Designing a minibinder against an HTH luxR-type domain-containing protein

The target was an HTH luxR-type domain-containing protein from Haloquadratum walsbyi, or possibly one domain of it.

Target sequence: MDGSGGNIALSERQKEAWKLVEHENMSYGVAAEMMGITKDTLEKHLIACRQRKQDWQHTIEWMNGNSSNTEHE

Starting minibinder, 78 residues: SMLRRLVRIARETKARLAKAKSEEEAAEILRGFVDEILRVSGGDRAIVLLFLYGMFFEASSSNTARAVLRVLREFERQ

Computed backbone of the complex, before any changes:
């Protein structure tokens, strides 16, 4: 129900960066080269991804806590 | 409750995704997952996106990650 907190979406560049590094285990340098960006820009994408993942995790935990505790907290 | 049902579906889907042998198989599993989430949530697209991004962040293989990206693109076009 939180519209602002619901911005867990990633841009296409952010999704690609996360996939290459976290799911395909490429080094930052190799991933940046494959994407045609600087290593600094890649790192900024990954920082944004980590923030969105934290937001997603907090949202899920909040939903779990509220659902598990039906008696007023 | 609805949330408890959604979490159970997600957990079961993750188990099925871990066994998928290809990106295509993972994509089919994820399409079914989207349909289930829509059914249980009463068509709530934001909840579908929340759970799809969860599958992306927590994917255990590149096949699953690629499949989630494919299904995300399909869903966002609708």
């Amino acid at each position: 129900m939180d519209g602002s907190g619901g911005n867990i979406a990633l841009s296409e560049r952010q999704k690609e960066a996360w996939k290459l590094v976290e799911h395909e285990n490429m080094s930052y340098g190799v991933a940046a080269e494959m994407m045609g960006i600087t290593k600094d820009t890649l790192e900024k994408h990954l920082i944004a991804c980590r923030q969105r993942k934290q937001d997603w995790q907090h949202t899920i935990e909040w939903m779990n806590g509220n659902s598990s505790n039906t008696e007023h907290e | 409750s609805m949330l408890r049902r959604l979490v159970r579906i997600a957990r079961e889907t993750k188990a099925r995704l871990a066994k998928a042998k290809s990106e295509e198989e993972a994509a089919e599993i994820l399409r079914g997952f989207v349909d289930e989430i829509l059914r249980v949530s009463g068509g709530d697209r934001a909840i579908v996106l929340l759970f799809l991004y969860g599958m992306f962040f927590e994917a255990s293989s590149s096949n699953t990650a690629r499949a989630v990206l494919r299904v995300l693109r399909e869903f966002e076009r609708q």

The site was largely helical, with hydrophobic target residues such as L10, W18, W56 and M63 among charged ones such as E12, K15 and R52. Helix 3 of the starting binder met it with L50, Y53, F56, F57 and E58. Helix 1 touched target M63, while helix 4 lay along the target's E12 to E24 stretch.

All structures and all shifts in binding were computed, and none was checked by experiment. Each candidate was made from, and compared with, the best design so far, called the template.

1. L3F, in helix 1, was expected to give a stronger binder. The leucine had rested on target M63, and the phenylalanine kept that contact while reaching target S67. The larger ring probably covered more of this end of the site. The candidate became the template.

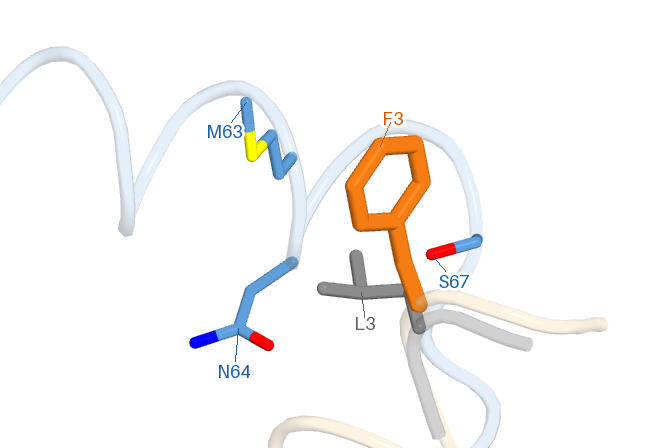
L3F beside target M63, N64 and S67, with the old side chain gray, the new one orange and target residues blue. Only one of the repeated predictions is pictured each time, with dashes for its possible hydrogen bonds; only those that persist from model to model count as bonds in the text.

2. With L50F+Y53F+L69R+L72Y, the candidate was expected to be a far weaker binder and was dropped. It could not be placed reliably on the target. In the template, binder L50 had nestled against target W56 and I60, Y53 had hydrogen-bonded to the backbone of target L10, and L69 and L72 had lain near target K15. Crowding, a lost hydroxyl or charge repulsion could each have contributed.

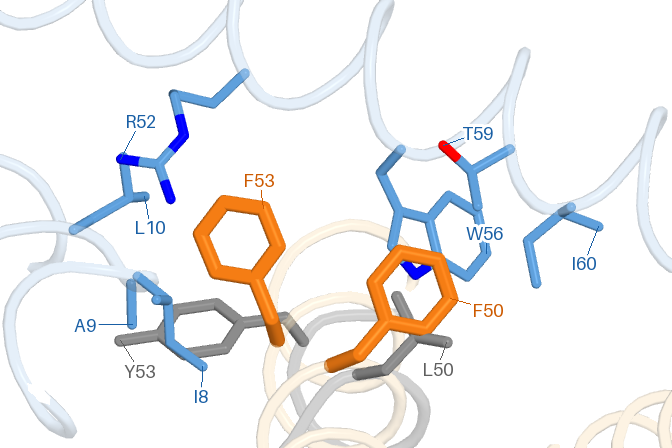
L50F and Y53F with target I8, L10, R52, W56 and I60.

3. V7L, in helix 1, yielded what was expected to be a stronger binder, and it was carried forward. The valine had made no lasting contact, whereas the leucine reached target M63 and N64. Binder F3 gained target W62 and N66, and binder F51 took over from L50 against target M63. The longer side chain seemed to improve packing beyond its own position.

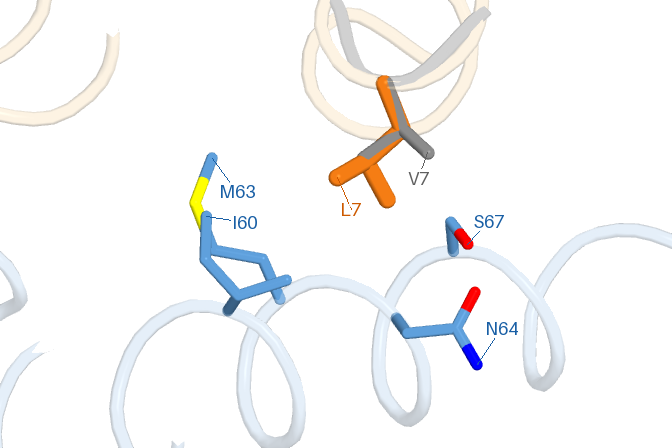
V7L with target I60, M63, N64 and S67.

4. F57L, in helix 3, was expected to make a weaker binder, so the template kept F57. The leucine still met target L10, W18, R52 and K53 and added a backbone hydrogen bond to W18, but it lost target W56. Binder Y53 also lost its hydrogen bond, and L50 and F56 shed some packing. In this setting, the losses apparently outweighed the gains.

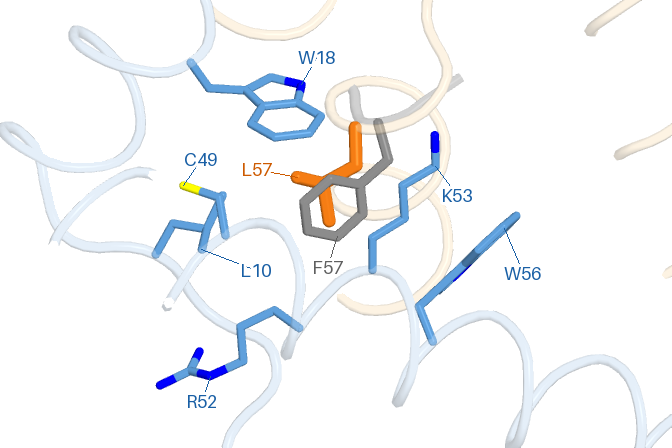
F57L among target L10, W18, R52, K53 and W56.

5. The helix 3 substitution M55L left predicted binding about the same and was not kept. Neither side chain touched the target steadily, which probably explained why the exchange mattered so little.

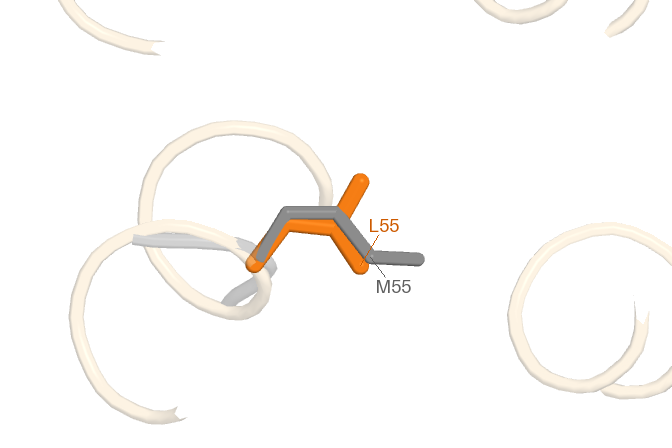
M55L, with no target residue near enough to be drawn.

6. L6E+L49R+Y53E+F57L was expected to produce a much weaker binder, and the template stood. Binder L6 had only grazed target M63, and L49 target G5 and I8, while Y53 and F57 had both packed against target L10. New charges near nonpolar surface may have been costly, but no dependable model of the complex emerged to show it.

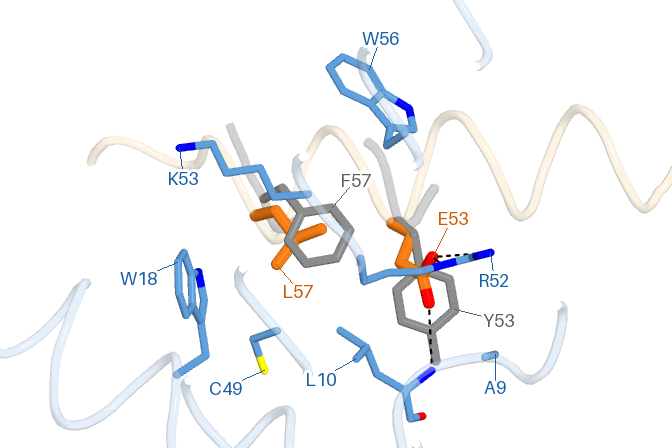
F57L and Y53E with target L10, W18, R52 and W56.

7. For F3I+L7V+L49R+Y53E, the expectation was a far weaker binder, and it was set aside. Binder I3 held target M63 and touched S67 but lost W62 and N66, and V7 merely brushed target N64. Binder R49 found no steady partner, while E53 traded the tyrosine's contacts for a salt bridge with target R52. Thinner helix 1 packing was a plausible cause, though it was not tested separately.

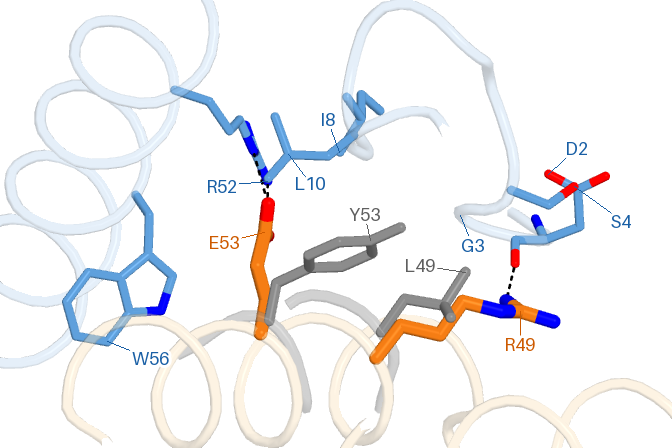
Y53E and L49R with target S4, I8, L10 and R52.

8. The candidate carrying F3M+L50Y+E58Y+A65K was expected to be a much weaker binder and was discarded. Its position on the target was uncertain. All the replaced residues had made contacts: binder F3 around target M63, L50 and E58 with target W56, and A65 with target H23. The tyrosines might have crowded W56, but no single substitution could be blamed.

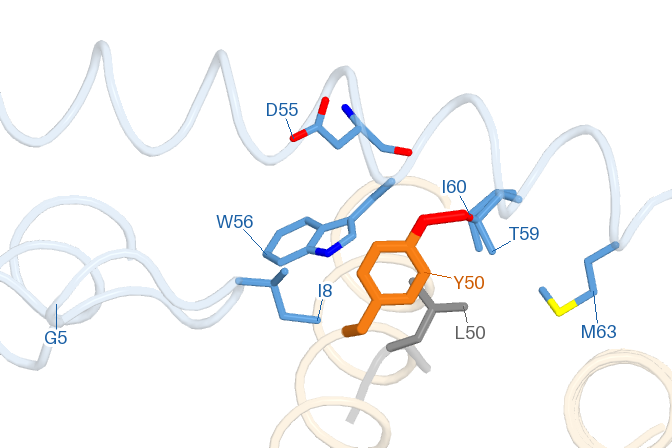
L50Y with target I8, W56, T59, I60 and M63.

9. R4N+L6W+A46G+F57G was expected to leave a far weaker binder, so nothing was retained. No trustworthy bound arrangement was found. Binder R4, L6 and A46 had scarcely met the target, but F57 had sat among target L10, W18 and W56. Glycine removes such packing and tends to destabilize helices, so helix 3 may have suffered on both counts.

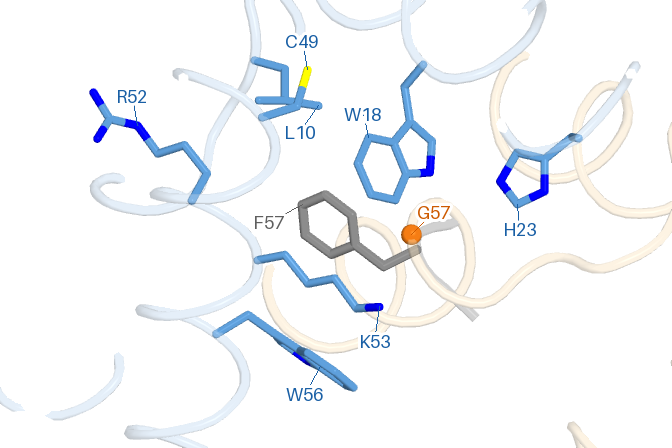
F57G laid onto the earlier design's pose, with target L10, W18, R52 and W56.

10. Y53E alone was expected to give neither a stronger nor a weaker binder, and the template was unchanged. The tyrosine had covered target I8, A9, L10 and K15 and hydrogen-bonded to the L10 backbone. The glutamate instead leaned on target R52 and formed a salt bridge with it, while binder L50 lost target I60. The charge pair appeared roughly to repay what was lost.

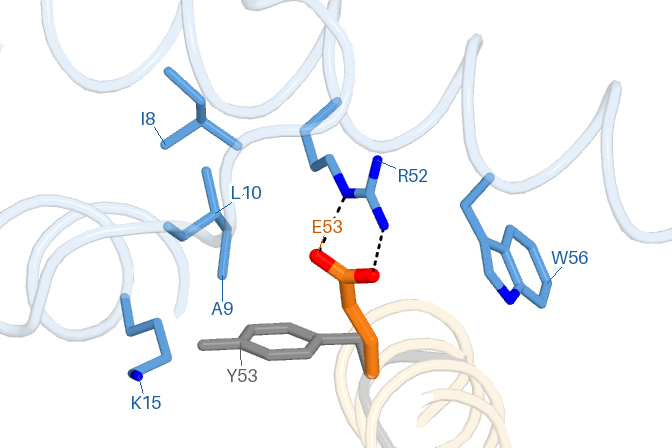
Y53E with target I8, A9, L10, K15 and R52.

11. With F3W, a weaker binder was expected, and phenylalanine stayed. The tryptophan touched target M63 and S67 but gave up W62 and N66, and binder F51 lost target I60. Although phenylalanine had improved on leucine here, a still larger ring seemed to fit less well, suggesting that shape mattered more than bulk.

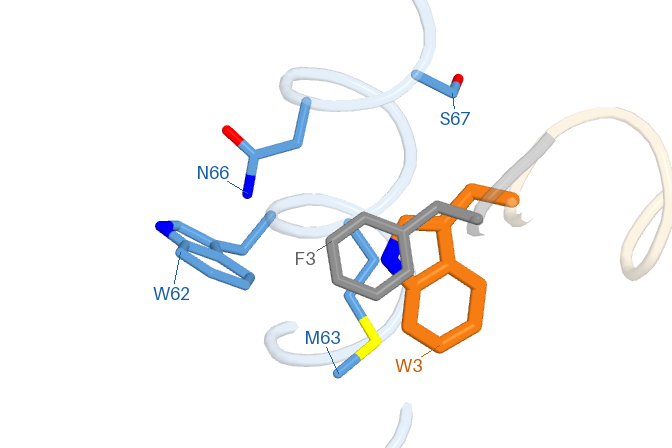
F3W with target W62, M63, N66 and S67.

12. F3L+A46L+L69M+E76R was expected to be a much weaker binder and was not pursued. Binder L46 reached target S4, M69 stayed on target K15, R76 skimmed target A9, and R73 gained a salt bridge with target E12. However, binder L3 lacked the ring's contacts with target W62 and N66, and L7, F51 and F56 each lost some packing. Those losses may have dominated, though the substitutions' effects could not be separated.

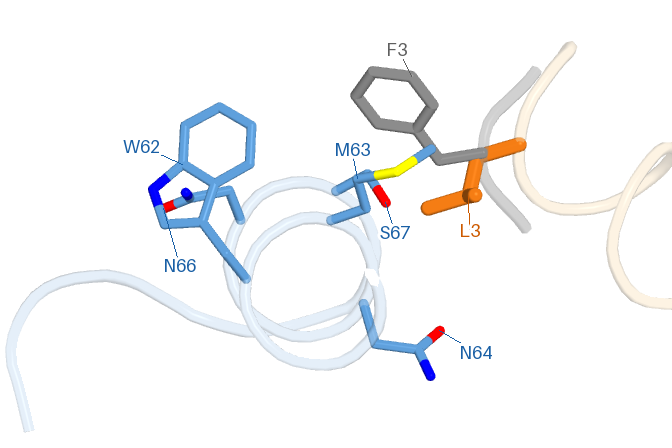
F3L with target W62, M63, N64 and N66.

13. A10L+F51M+Y53E+F57L was expected to be a stronger binder and became the template. Binder L10 reached target W56, where the alanine had made no steady contact, and M51 also met W56, in place of the phenylalanine's I60 and M63. Binder E58 gained a hydrogen bond to that tryptophan as L50 lost its own. Binder E53 paired with target R52 while keeping the hydrogen bond to the target's L10 backbone, and L57 settled among target L10, W18, C49, R52 and K53. Binder R73 also bridged to target E12. Since Y53E alone had been neutral and F57L alone unfavorable, the gain probably involved the new packing around W56 or the combination as a whole.

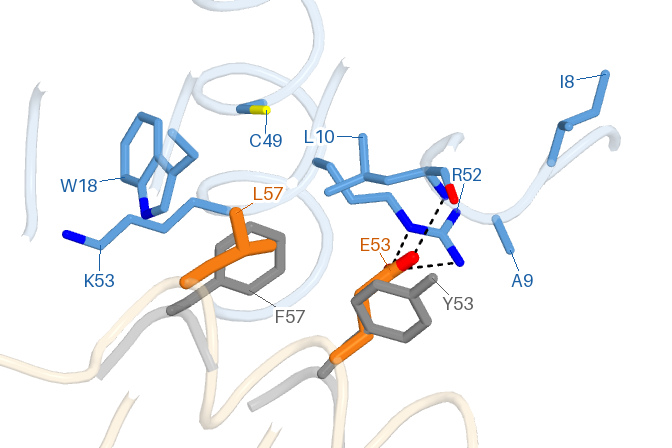
F57L and Y53E with target L10, W18, C49, R52 and K53.

14. L72E, in helix 4, was expected to bind about as well as the template and was not adopted. Packing against target K15 gave way to a salt bridge with it, but the glutamate also lay close to target E12. Attraction and repulsion may have cancelled.

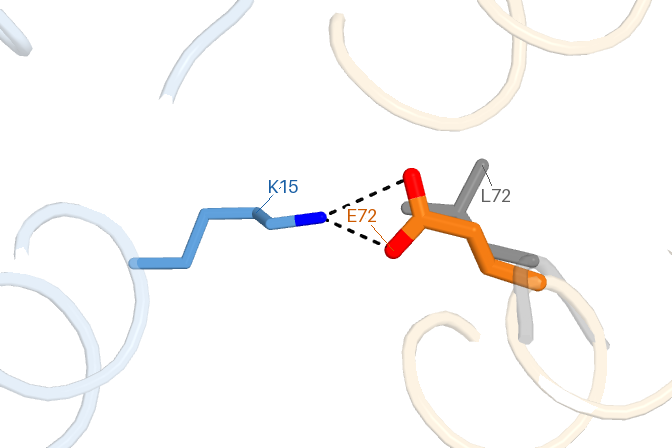
L72E beside target K15.

15. After R4Q, in helix 1, little change in binding was expected, and the arginine remained. It had only brushed target S67 and S68, whereas the glutamine packed against S67 and hydrogen-bonded to its backbone. Binder F3 lost its own contact with S67, so the result looked more like an exchange than a gain.

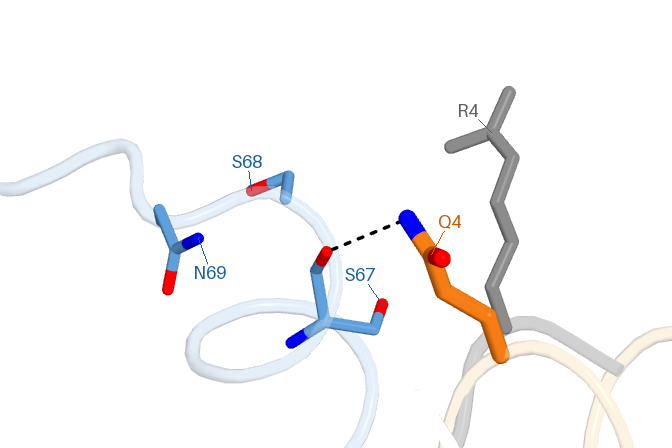
R4Q with target S67, S68 and N69.

16. E58H, in helix 3, was expected to result in a weaker binder and was rejected. The histidine touched target K53, W56 and Q57 but lacked the glutamate's hydrogen bond to W56. Binder L50 regained a backbone bond to W56, yet M51 left that residue and A59 lost its bond to target H23. Broader contact apparently did not replace these specific interactions.

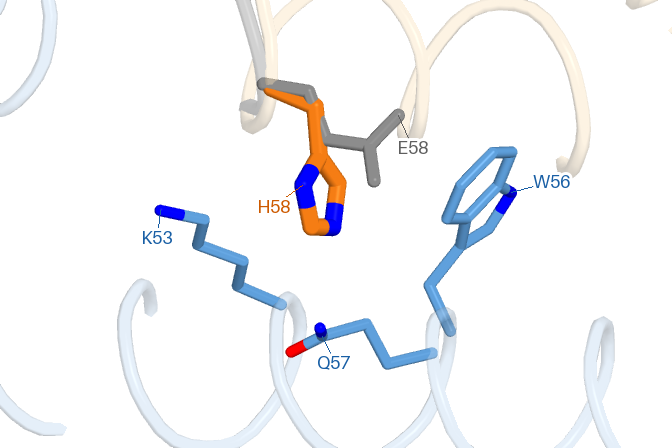
E58H with target K53, W56 and Q57.

17. With L57R, the candidate was expected to be a far weaker binder, and leucine was retained. The complex could not be modelled with confidence. The leucine had occupied a pocket formed by target L10, W18, C49, R52 and K53. An arginine there would probably have buried a positive charge next to positively charged target residues.

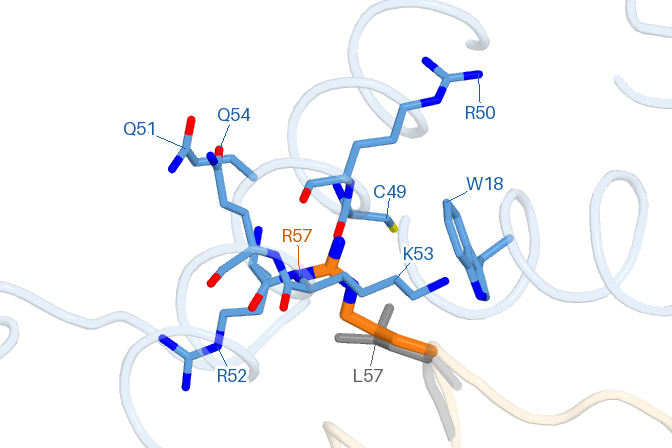
L57R laid onto the earlier design's pose, with target W18, C49, R52 and K53.

The best design was candidate 13, which carried L3F+V7L+A10L+F51M+Y53E+F57L relative to the start. It was expected to be a far stronger binder than the starting design, and its interface was predicted with confidence.

Final sequence: SMFRRLLRILRETKARLAKAKSEEEAAEILRGFVDEILRVSGGDRAIVLLMLEGMFLEASSSNTARAVLRVLREFERQ

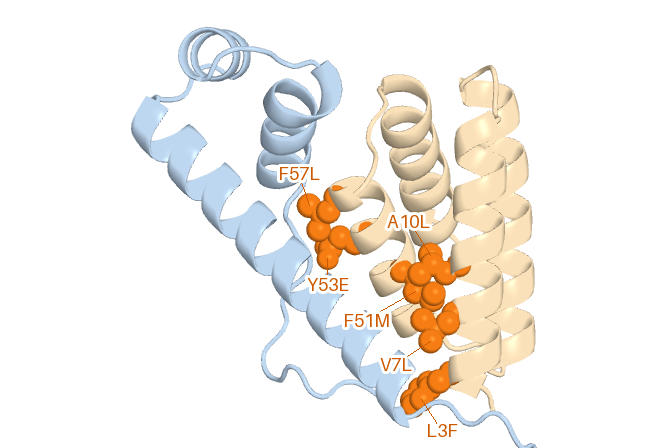
The final complex, with the target pale blue, the binder pale orange and side chains that differ from the start as orange spheres.

The predictions favored a binder whose helix 1 covered the surface around target M63, with phenylalanine at position 3 and leucine at 7. Target W56 was best served by hydrophobic binder residues at 10, 50 and 51, never varied singly, and by a hydrogen bond from E58. Binder position 57 called for a hydrophobic side chain against target L10 and W18, with leucine succeeding only alongside other substitutions, while the unchanged binder F56 covered target K15, W18 and H23. Position 53 accepted either a tyrosine on the target loop or a glutamate facing target R52.

The predictions disfavored tryptophan at binder position 3, histidine at 58 and above all arginine at 57, as well as combinations that shrank F3, put an aromatic ring at 50 or brought glycine into helix 3. New polar contacts at positions 4 and 72 offered no predicted gain.